# Designing a minibinder against a Nocardia RNA polymerase subunit

The target is the beta subunit of DNA-directed RNA polymerase from Nocardia, or possibly one domain of it. Its site is mostly helical and mixes hydrophobic and charged side chains.

Target sequence: MAARHSFLTYRETYGFPVTLTGRQVVLQVGTVGVVTMPEPVGSVVQNLLQPAQLAGPVFADPKAGRWVFLVDGVPGISPAQQVILGEVGVRIPARAEEIALPLLSESGTGPGDERRWLWPPGYELPQPGAFLAEVLGAARRFDLRERVRALSW

Starting binder, 69 residues: HEELKKLADSLVEFFADLFDIADRNGVSDLPGLIETKVQFERKRPDVQRNPEFFEKIYEVFLEQYAKSQ

Structure prediction before any mutation:
Amino acid sequence: MAARHSFLTYRETYGFPVTLTGRQVVLQVGTVGVVTMPEPVGSVVQNLLQPAQLAGPVFADPKAGRWVFLVDGVPGISPAQQVILGEVGVRIPARAEEIALPLLSESGTGPGDERRWLWPPGYELPQPGAFLAEVLGAARRFDLRERVRALSW
Amino acid sequence: HEELKKLADSLVEFFADLFDIADRNGVSDLPGLIETKVQFERKRPDVQRNPEFFEKIYEVFLEQYAKSQ
């Protein structure tokens, strides 16, 4: 019941390319792109996105310890960018990868290990290039802070 | 100590701002710009009290910047 309701809402209301797989609603990465990262990195990224007016839908995946950001298409990244993003655990799923979405029911307020929207799915999807620029800046800050903290002093 | 922690936080933001300039503005003489800004930053009194600490952080910046080129 909750999964079918969520599936119809994602498909009909938000226009997301989803399929219903058992009790899960999964997003097909493509026209909707995805960028995932560890929660501490995601918190920094979100704080930078809001003043830049690039904040879009974000959900938490507590079991994985990650935040999942939706964007308007799969971002293209260079090998150099992939190195920096990889240092802090940012991942960009490829086209046709499947991403489980939060269920859109009041039962989604259950145990703290269920996926939940932090920024609702109705928000406008940010442009991938501008979004990636903010993520890169955050990743550089996060990595720099971690390396400086590790200095012997 | 507390002074070094404050200096580290300040320098992280300084070098992070350099990353922003390098990544977004496409500066044609980026090495020259970095050198100029770093030379000015070295003149801060708290940096002059901790010159080796500054150079260690600068080395971290250069290593990380080189990875992205």

On the target, Leu144, Val148, Leu151 and Trp153 form a hydrophobic strip bordered by Arg140, Arg141, Asp143, Arg145 and Arg147, with Ile84 and Glu87 on a neighboring helix. The binder meets this surface with helices 1 and 4.

All structures and binding effects described here are computed, not measured. Substitutions are always in the binder, and each design is made from and compared with the reference, the best design so far, initially the starting sequence.

## The hydrophobic strip and its borders

The first design is F15M + F53E + S68N. Binder Phe15 grazes target Leu144, Phe53 rests on Trp153, and Ser68 touches Ile84 and hydrogen-bonds to Arg140. Predicted affinity falls sharply. Met15 and Glu53 keep the same partners, while Asn68 loses the hydrogen bond. That loss may contribute, as may replacing an aromatic ring with a carboxylate beside tryptophan.

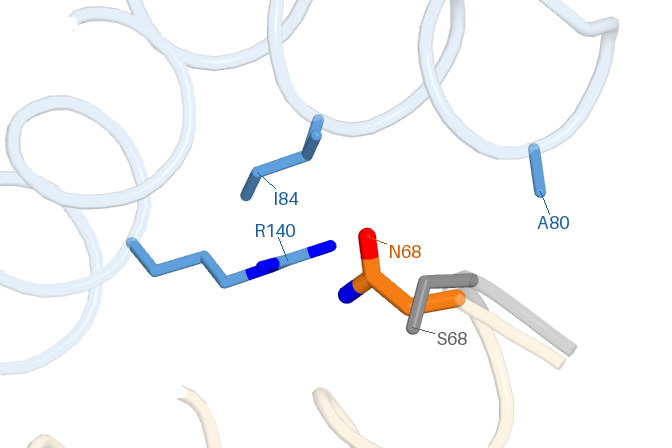
S68N near target Ala80, Ile84 and Arg140, with the old side chain gray, the new one orange and target residues blue, as in all close-ups. In every panel, a dashed line is a polar contact in that particular model; a bond that most other predictions lack is treated as absent in the text.

In V12I + F19Y, the original valine contacts target Leu144, Arg145 and Val148, and the phenylalanine lies against Arg140. The calculation favors the pair, which becomes the reference. Both residues keep their partners, and binder Gln64 gains contact with Ile84 and a hydrogen bond to the Arg140 backbone, although a few contacts elsewhere lapse. Isoleucine's extra carbon may fill the hydrophobic surface better, but tyrosine could share the credit.

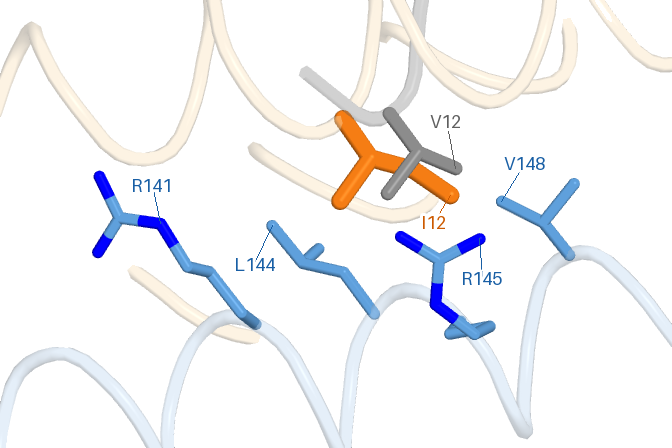
V12I among target Arg141, Leu144, Arg145 and Val148.

E13K + F53L + I57N alters a salt bridge to target Arg141 and the residues covering Trp153 and Val148. It is strongly disfavored by the calculation, which finds no reliable binding arrangement. Plausibly, lysine repels the arginine while asparagine makes a poor cover for valine.

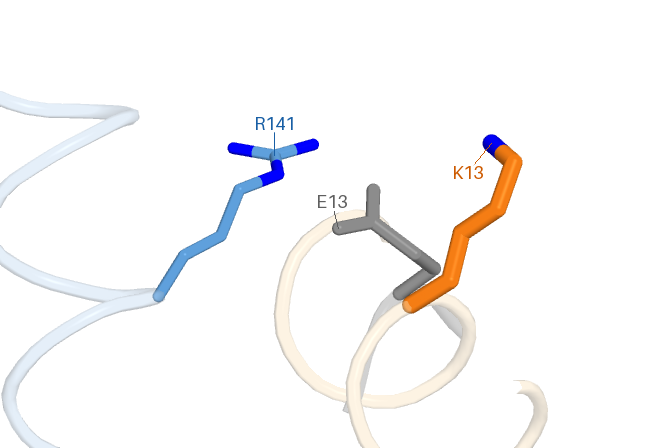
E13K beside target Arg141, with the variant superimposed on the reference pose.

Y19F + I57M restores phenylalanine against target Arg140 and replaces the isoleucine on Val148. The result is far inferior by the score. Phe19 also reaches Leu144 and Met57 still touches Val148, but binder Gln64 loses its recently gained contacts, and Val60 leaves Leu151. Flexible methionine may seat helix 4 less well than a branched residue, though the missing tyrosine hydroxyl could also matter.

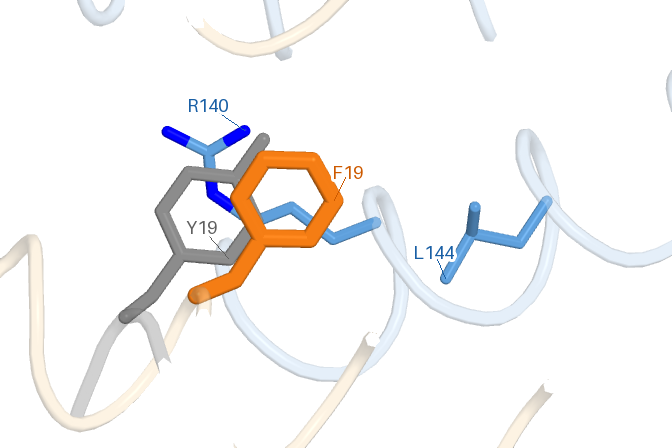
Y19F with target Arg140 and Leu144.

In I12M + S68Y, the outgoing isoleucine sits on target Leu144, Arg145 and Val148, while the serine only brushes Ala80. The pair is predicted to impair binding severely. Met12 retains its partners, and Tyr68 spreads over Val83, Ile84 and Glu87 and hydrogen-bonds to Asp143. However, binder Gln64 loses Ile84 and Leu144, suggesting that the large ring gains contacts at its neighbor's expense.

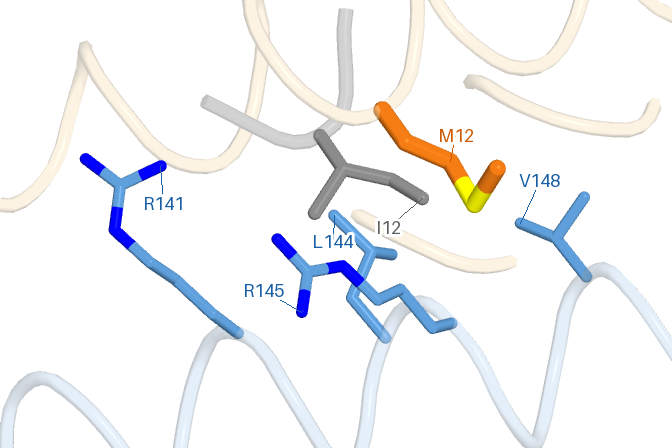
I12M with target Arg141, Leu144, Arg145 and Val148.

## Helix 1 and the facing surface

A16K + Y19N + F61M changes the residues against target Arg141 and Arg140, along with a phenylalanine at the fringe of Leu144. Predicted affinity drops steeply, and no dependable model of the complex emerges. A long, positive lysine beside Arg141 is a likely liability, although the three substitutions cannot be separated.

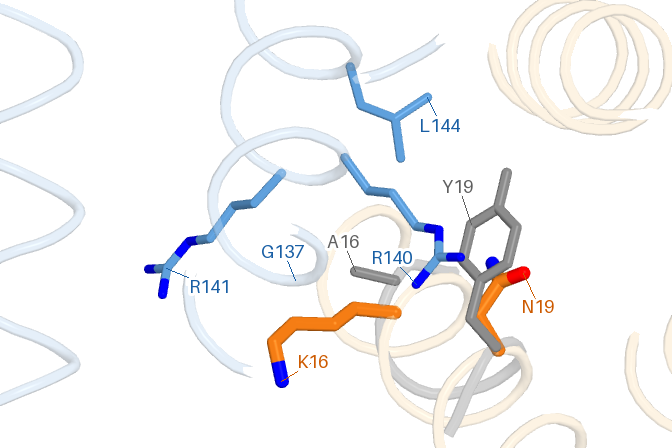
A16K and Y19N near target Gly137, Arg140, Arg141 and Leu144.

A8M + I12V enlarges an alanine that skims target Val148 and Trp153, and shortens the isoleucine on Leu144, Arg145 and Val148. The calculation disfavors this design. Val12 keeps those partners, while Met8 settles on Trp153 and binder Leu4 loses it. Methionine may merely exchange one contact for another, with valine filling less space than isoleucine.

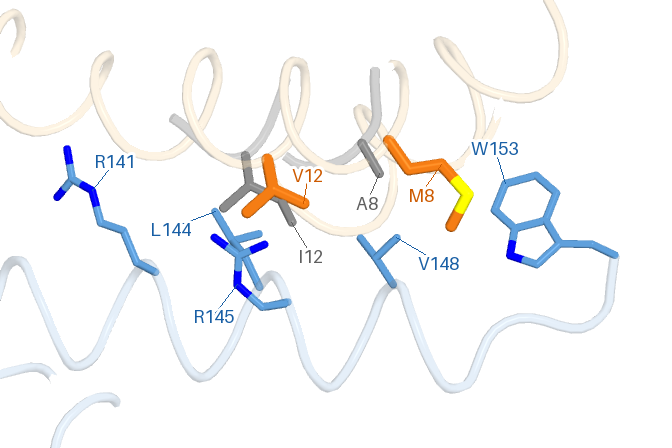
I12V and A8M with target Arg141, Leu144, Arg145, Val148 and Trp153.

Y19N + S68N replaces the ring on target Arg140 and the serine near Ala80. This design is inferior by the score. Asn19 still meets Arg140, Asn68 makes only glancing contacts, and binder Ile12 loses Leu144. A short amide probably covers the arginine's long side chain less effectively than a ring.

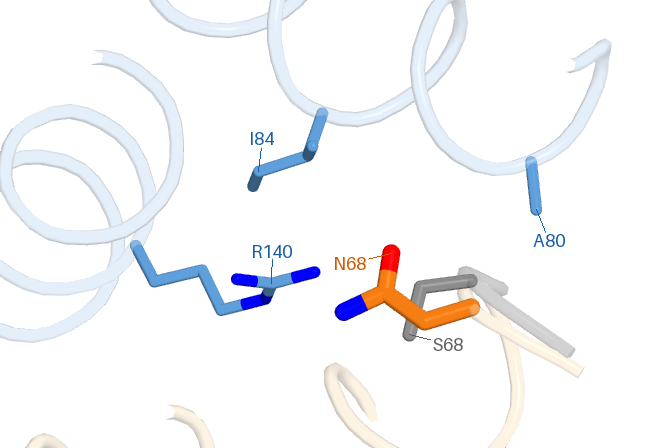
S68N near target Ala80, Ile84 and Arg140.

K5E + Y19L changes a lysine at the edge of target Trp153 and, again, the tyrosine on Arg140. Predicted affinity is essentially unchanged, so the reference stays. Glu5 lies against Trp153 and Leu19 against Arg140, while binder Asp20 and Arg24 gain salt bridges to Arg140 and Glu134. Position 19 may therefore accept nonaromatic bulk, unless the two substitutions offset each other.

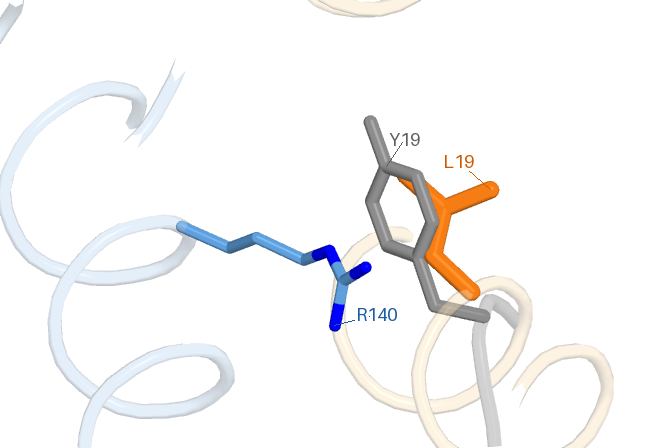
Y19L against target Arg140.

## The polar contacts of both helices

A16Q + Q64F replaces the alanine against target Arg141 and a glutamine that touches Ile84, Arg140 and Leu144 while hydrogen-bonding to Asp143 and the Arg140 backbone. The calculation strongly disfavors it. Phe64 contacts Arg140 and Asp143 but can form neither hydrogen bond. Gln16 bonds to the Arg141 backbone, yet binder Asp17 loses its salt bridge to that arginine. Both positions may thus disturb useful polar pairings.

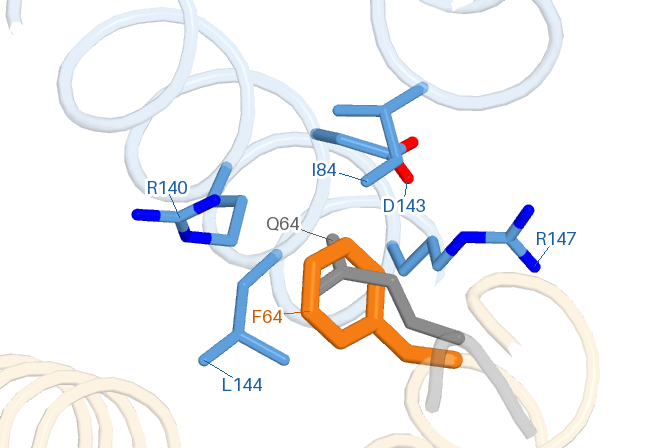
Q64F with target Ile84, Arg140, Asp143, Leu144 and Arg147.

In A16G + K67R + S68T, the alanine rests on target Arg141, the lysine lies near the like-charged Arg147, and the serine is just within reach of Ala80. Predicted affinity rises, and this becomes the reference. Arg67 remains near Arg147 but forms salt bridges to Glu87 and Asp143, while Thr68 contacts Ile84. Gly16 has little contact, and binder Ile12 now reaches Arg141. Arginine's broad charged group, threonine's methyl and the space left by glycine could each contribute.

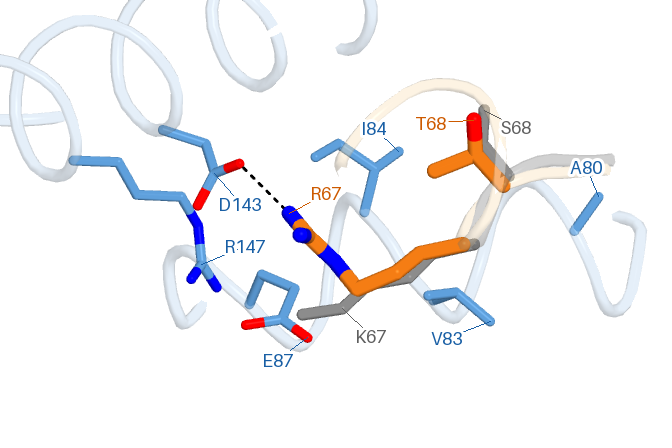
K67R and S68T with target Ala80, Val83, Ile84, Glu87, Asp143 and Arg147.

D9K + I12N reverses a charge at the margin of target Arg145 and replaces the isoleucine spanning Arg141, Leu144, Arg145 and Val148. It is predicted to impair binding. Lys9 has no lasting contact, and Asn12 retains only Arg141, hydrogen-bonding to its backbone. Binder Glu13 also loses its salt bridge to Arg145. The new hydrogen bond apparently cannot repay the lost hydrophobic and ionic contacts.

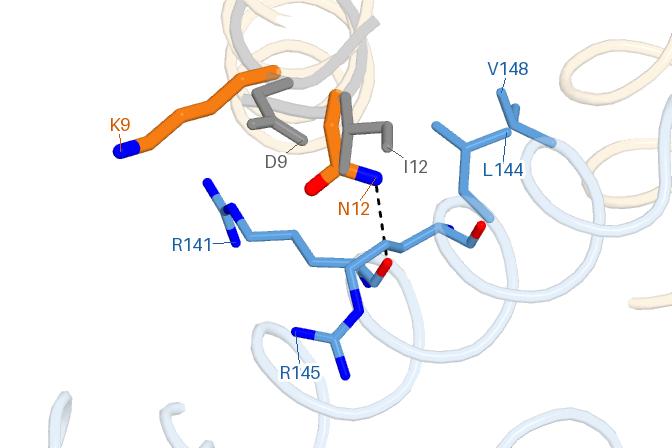
I12N and D9K near target Arg141, Leu144, Arg145 and Val148.

Q64E + R67A alters the glutamine bonded to target Arg140 and Asp143 and the arginine paired with Glu87 and Asp143. Predicted affinity falls. Ala67 no longer engages the target. Glu64 forms a salt bridge to Arg147 but loses the glutamine's hydrogen bonds and sits near Glu87 and Asp143, so repulsion probably replaces attraction at this acidic patch.

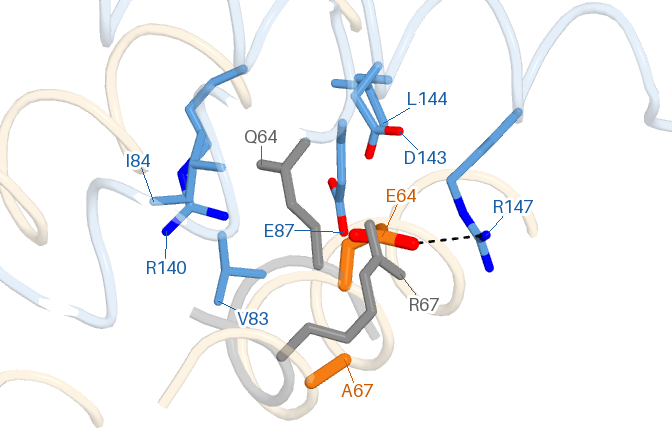
Q64E and R67A with target Val83, Ile84, Glu87, Arg140, Asp143, Leu144 and Arg147.

D9S + Y19Q + I57E changes the aspartate near target Arg145, the tyrosine on Arg140 and the isoleucine on Val148. It is far inferior by the score, and the binder cannot be placed with confidence. Burying glutamate against the hydrophobic strip is a plausible cause, consistent with the earlier design containing Asn57, though neither substitution occurs alone.

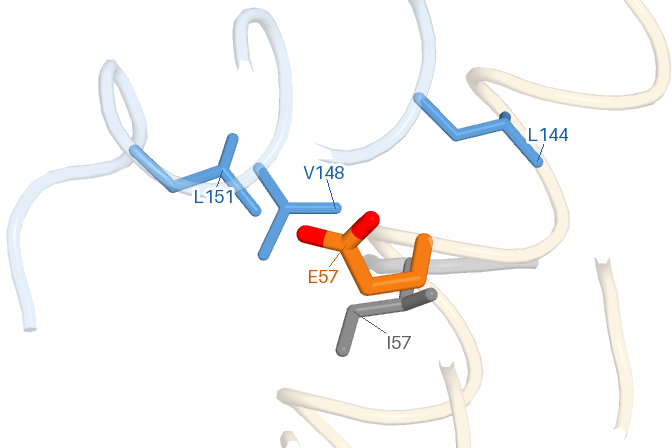
I57E near target Leu144, Val148 and Leu151, with the variant superimposed on the reference pose.

L4S + E13D + Q64I involves the leucine on target Trp153, the glutamate bridging Arg141 and Arg145, and the hydrogen-bonding glutamine. A large fall in predicted affinity follows. Ser4 loses contact, and the shorter Asp13 makes neither salt bridge. Ile64 touches Arg140, Asp143, Leu144 and Arg147 without hydrogen bonds. Binder Phe53 also leaves Trp153, so the loss is probably spread across the interface.

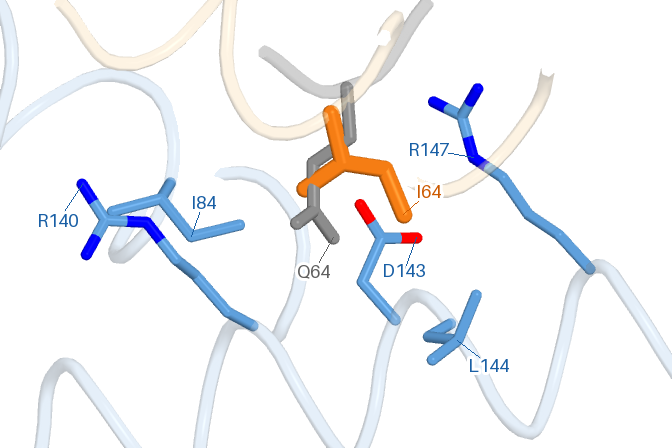
Q64I with target Ile84, Arg140, Asp143, Leu144 and Arg147.

## The middle of helix 4 and the periphery

E41I + V60L pairs a helix 2 position lacking steady target contact with the valine on target Arg147 and Leu151. The pair is predicted to improve binding and is carried forward as the reference. Leu60 keeps both partners and adds Val148, while binder Asp20 gains a salt bridge to Arg140 and a few other contacts lapse. Leucine's longer reach is the visible explanation, but Ile41, still off the interface, might act through the binder's fold.

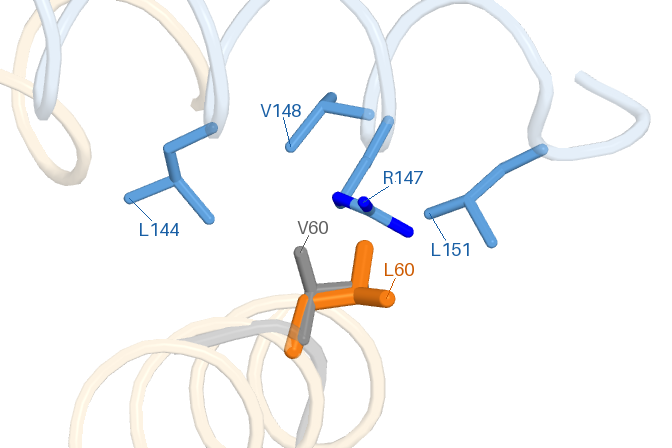
V60L with target Leu144, Arg147, Val148 and Leu151.

R24A + V27I changes two residues that have no persistent target contact in the reference. The score scarcely moves, and neither is retained. The replacements also stay clear of the target, which fits the neutral result.

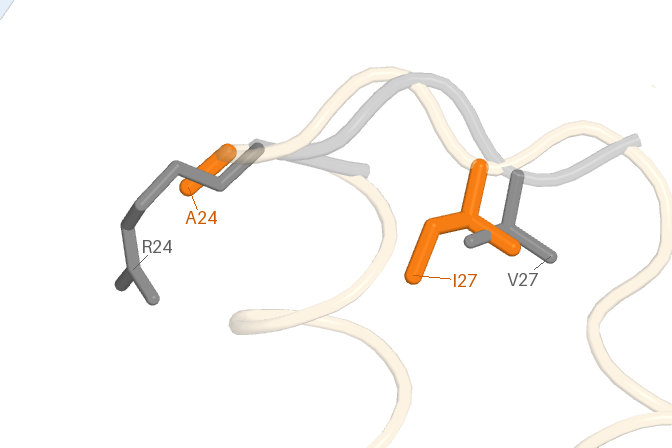
R24A and V27I, with no target residue close enough to show.

I57V + E63D shortens the isoleucine on target Val148 and a glutamate that makes no steady contact. The calculation shows no real preference, so the reference stands. Val57 still covers Val148, and Asp63 remains unengaged. Unlike methionine, asparagine or glutamate, valine preserves isoleucine's branched hydrophobic shape, which may be what position 57 needs.

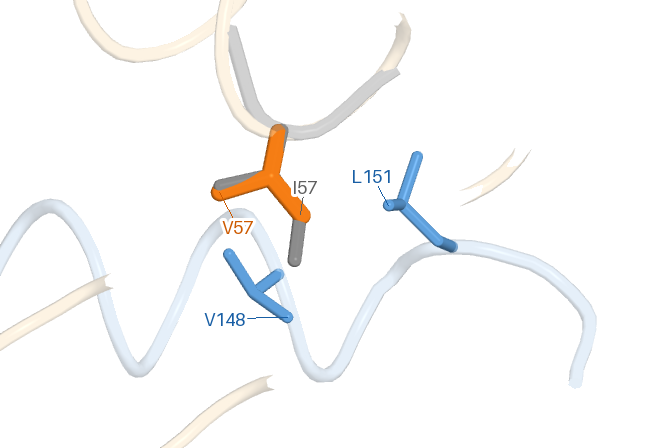
I57V beside target Val148 and Leu151.

G16A + D17S + F53W changes the glycine near target Arg141, the aspartate paired with that arginine, and the phenylalanine on Trp153. The design is disfavored by the calculation. Ala16 contacts Arg141 and Trp53 adds Leu151, but Ser17 cannot form the salt bridge. Binder Asp9 and Asp20 also lose bridges to Arg145 and Arg140. The weakened charge network probably outweighs the added packing.

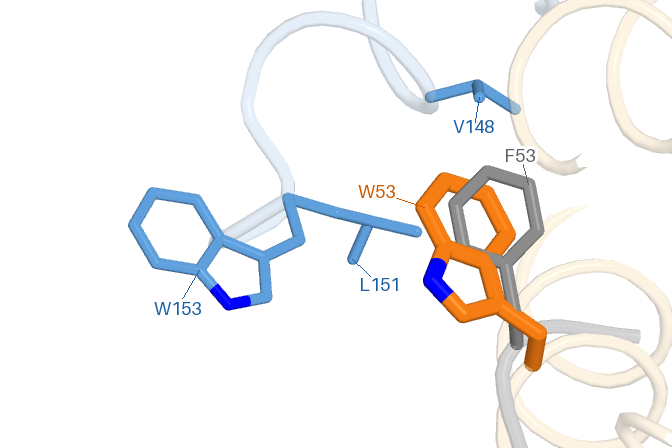
F53W with target Val148, Leu151 and Trp153.

## The resulting interface

The best design overall carries V12I + A16G + F19Y + E41I + V60L + K67R + S68T. It is far superior to the starting binder by the score, and its interface is modelled with confidence.

Final binder: HEELKKLADSLIEFFGDLYDIADRNGVSDLPGLIETKVQFIRKRPDVQRNPEFFEKIYELFLEQYARTQ

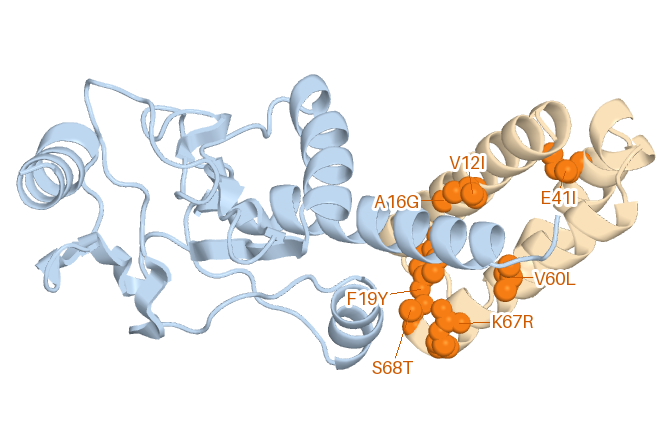
The final complex, with the target pale blue, the binder pale orange and side chains that differ from the start as orange spheres.

Because substitutions come in groups, the preferences of individual positions remain inferences. On the target's hydrophobic strip, the predictions favor branched aliphatic binder residues: isoleucine at 12, isoleucine or valine at 57, and leucine at 60, with Leu4 and Phe53 covering target Trp153.

Along the target's Arg140, Arg141 and Arg145, they favor acidic binder residues at 9, 13, 17, 20 and 23, a very small residue at 16, and tyrosine or perhaps leucine at 19. Near target Ile84, Glu87 and Asp143, they favor the hydrogen bonds of binder Gln64, the positive charge of Arg67 and a compact Thr68.

The predictions argue against polar or charged replacements at binder positions 12, 53 and 57, methionine at 12 or 57, lysine facing the target's arginines, large side chains at 16 or 68, and new contacts bought by giving up established hydrogen bonds and salt bridges.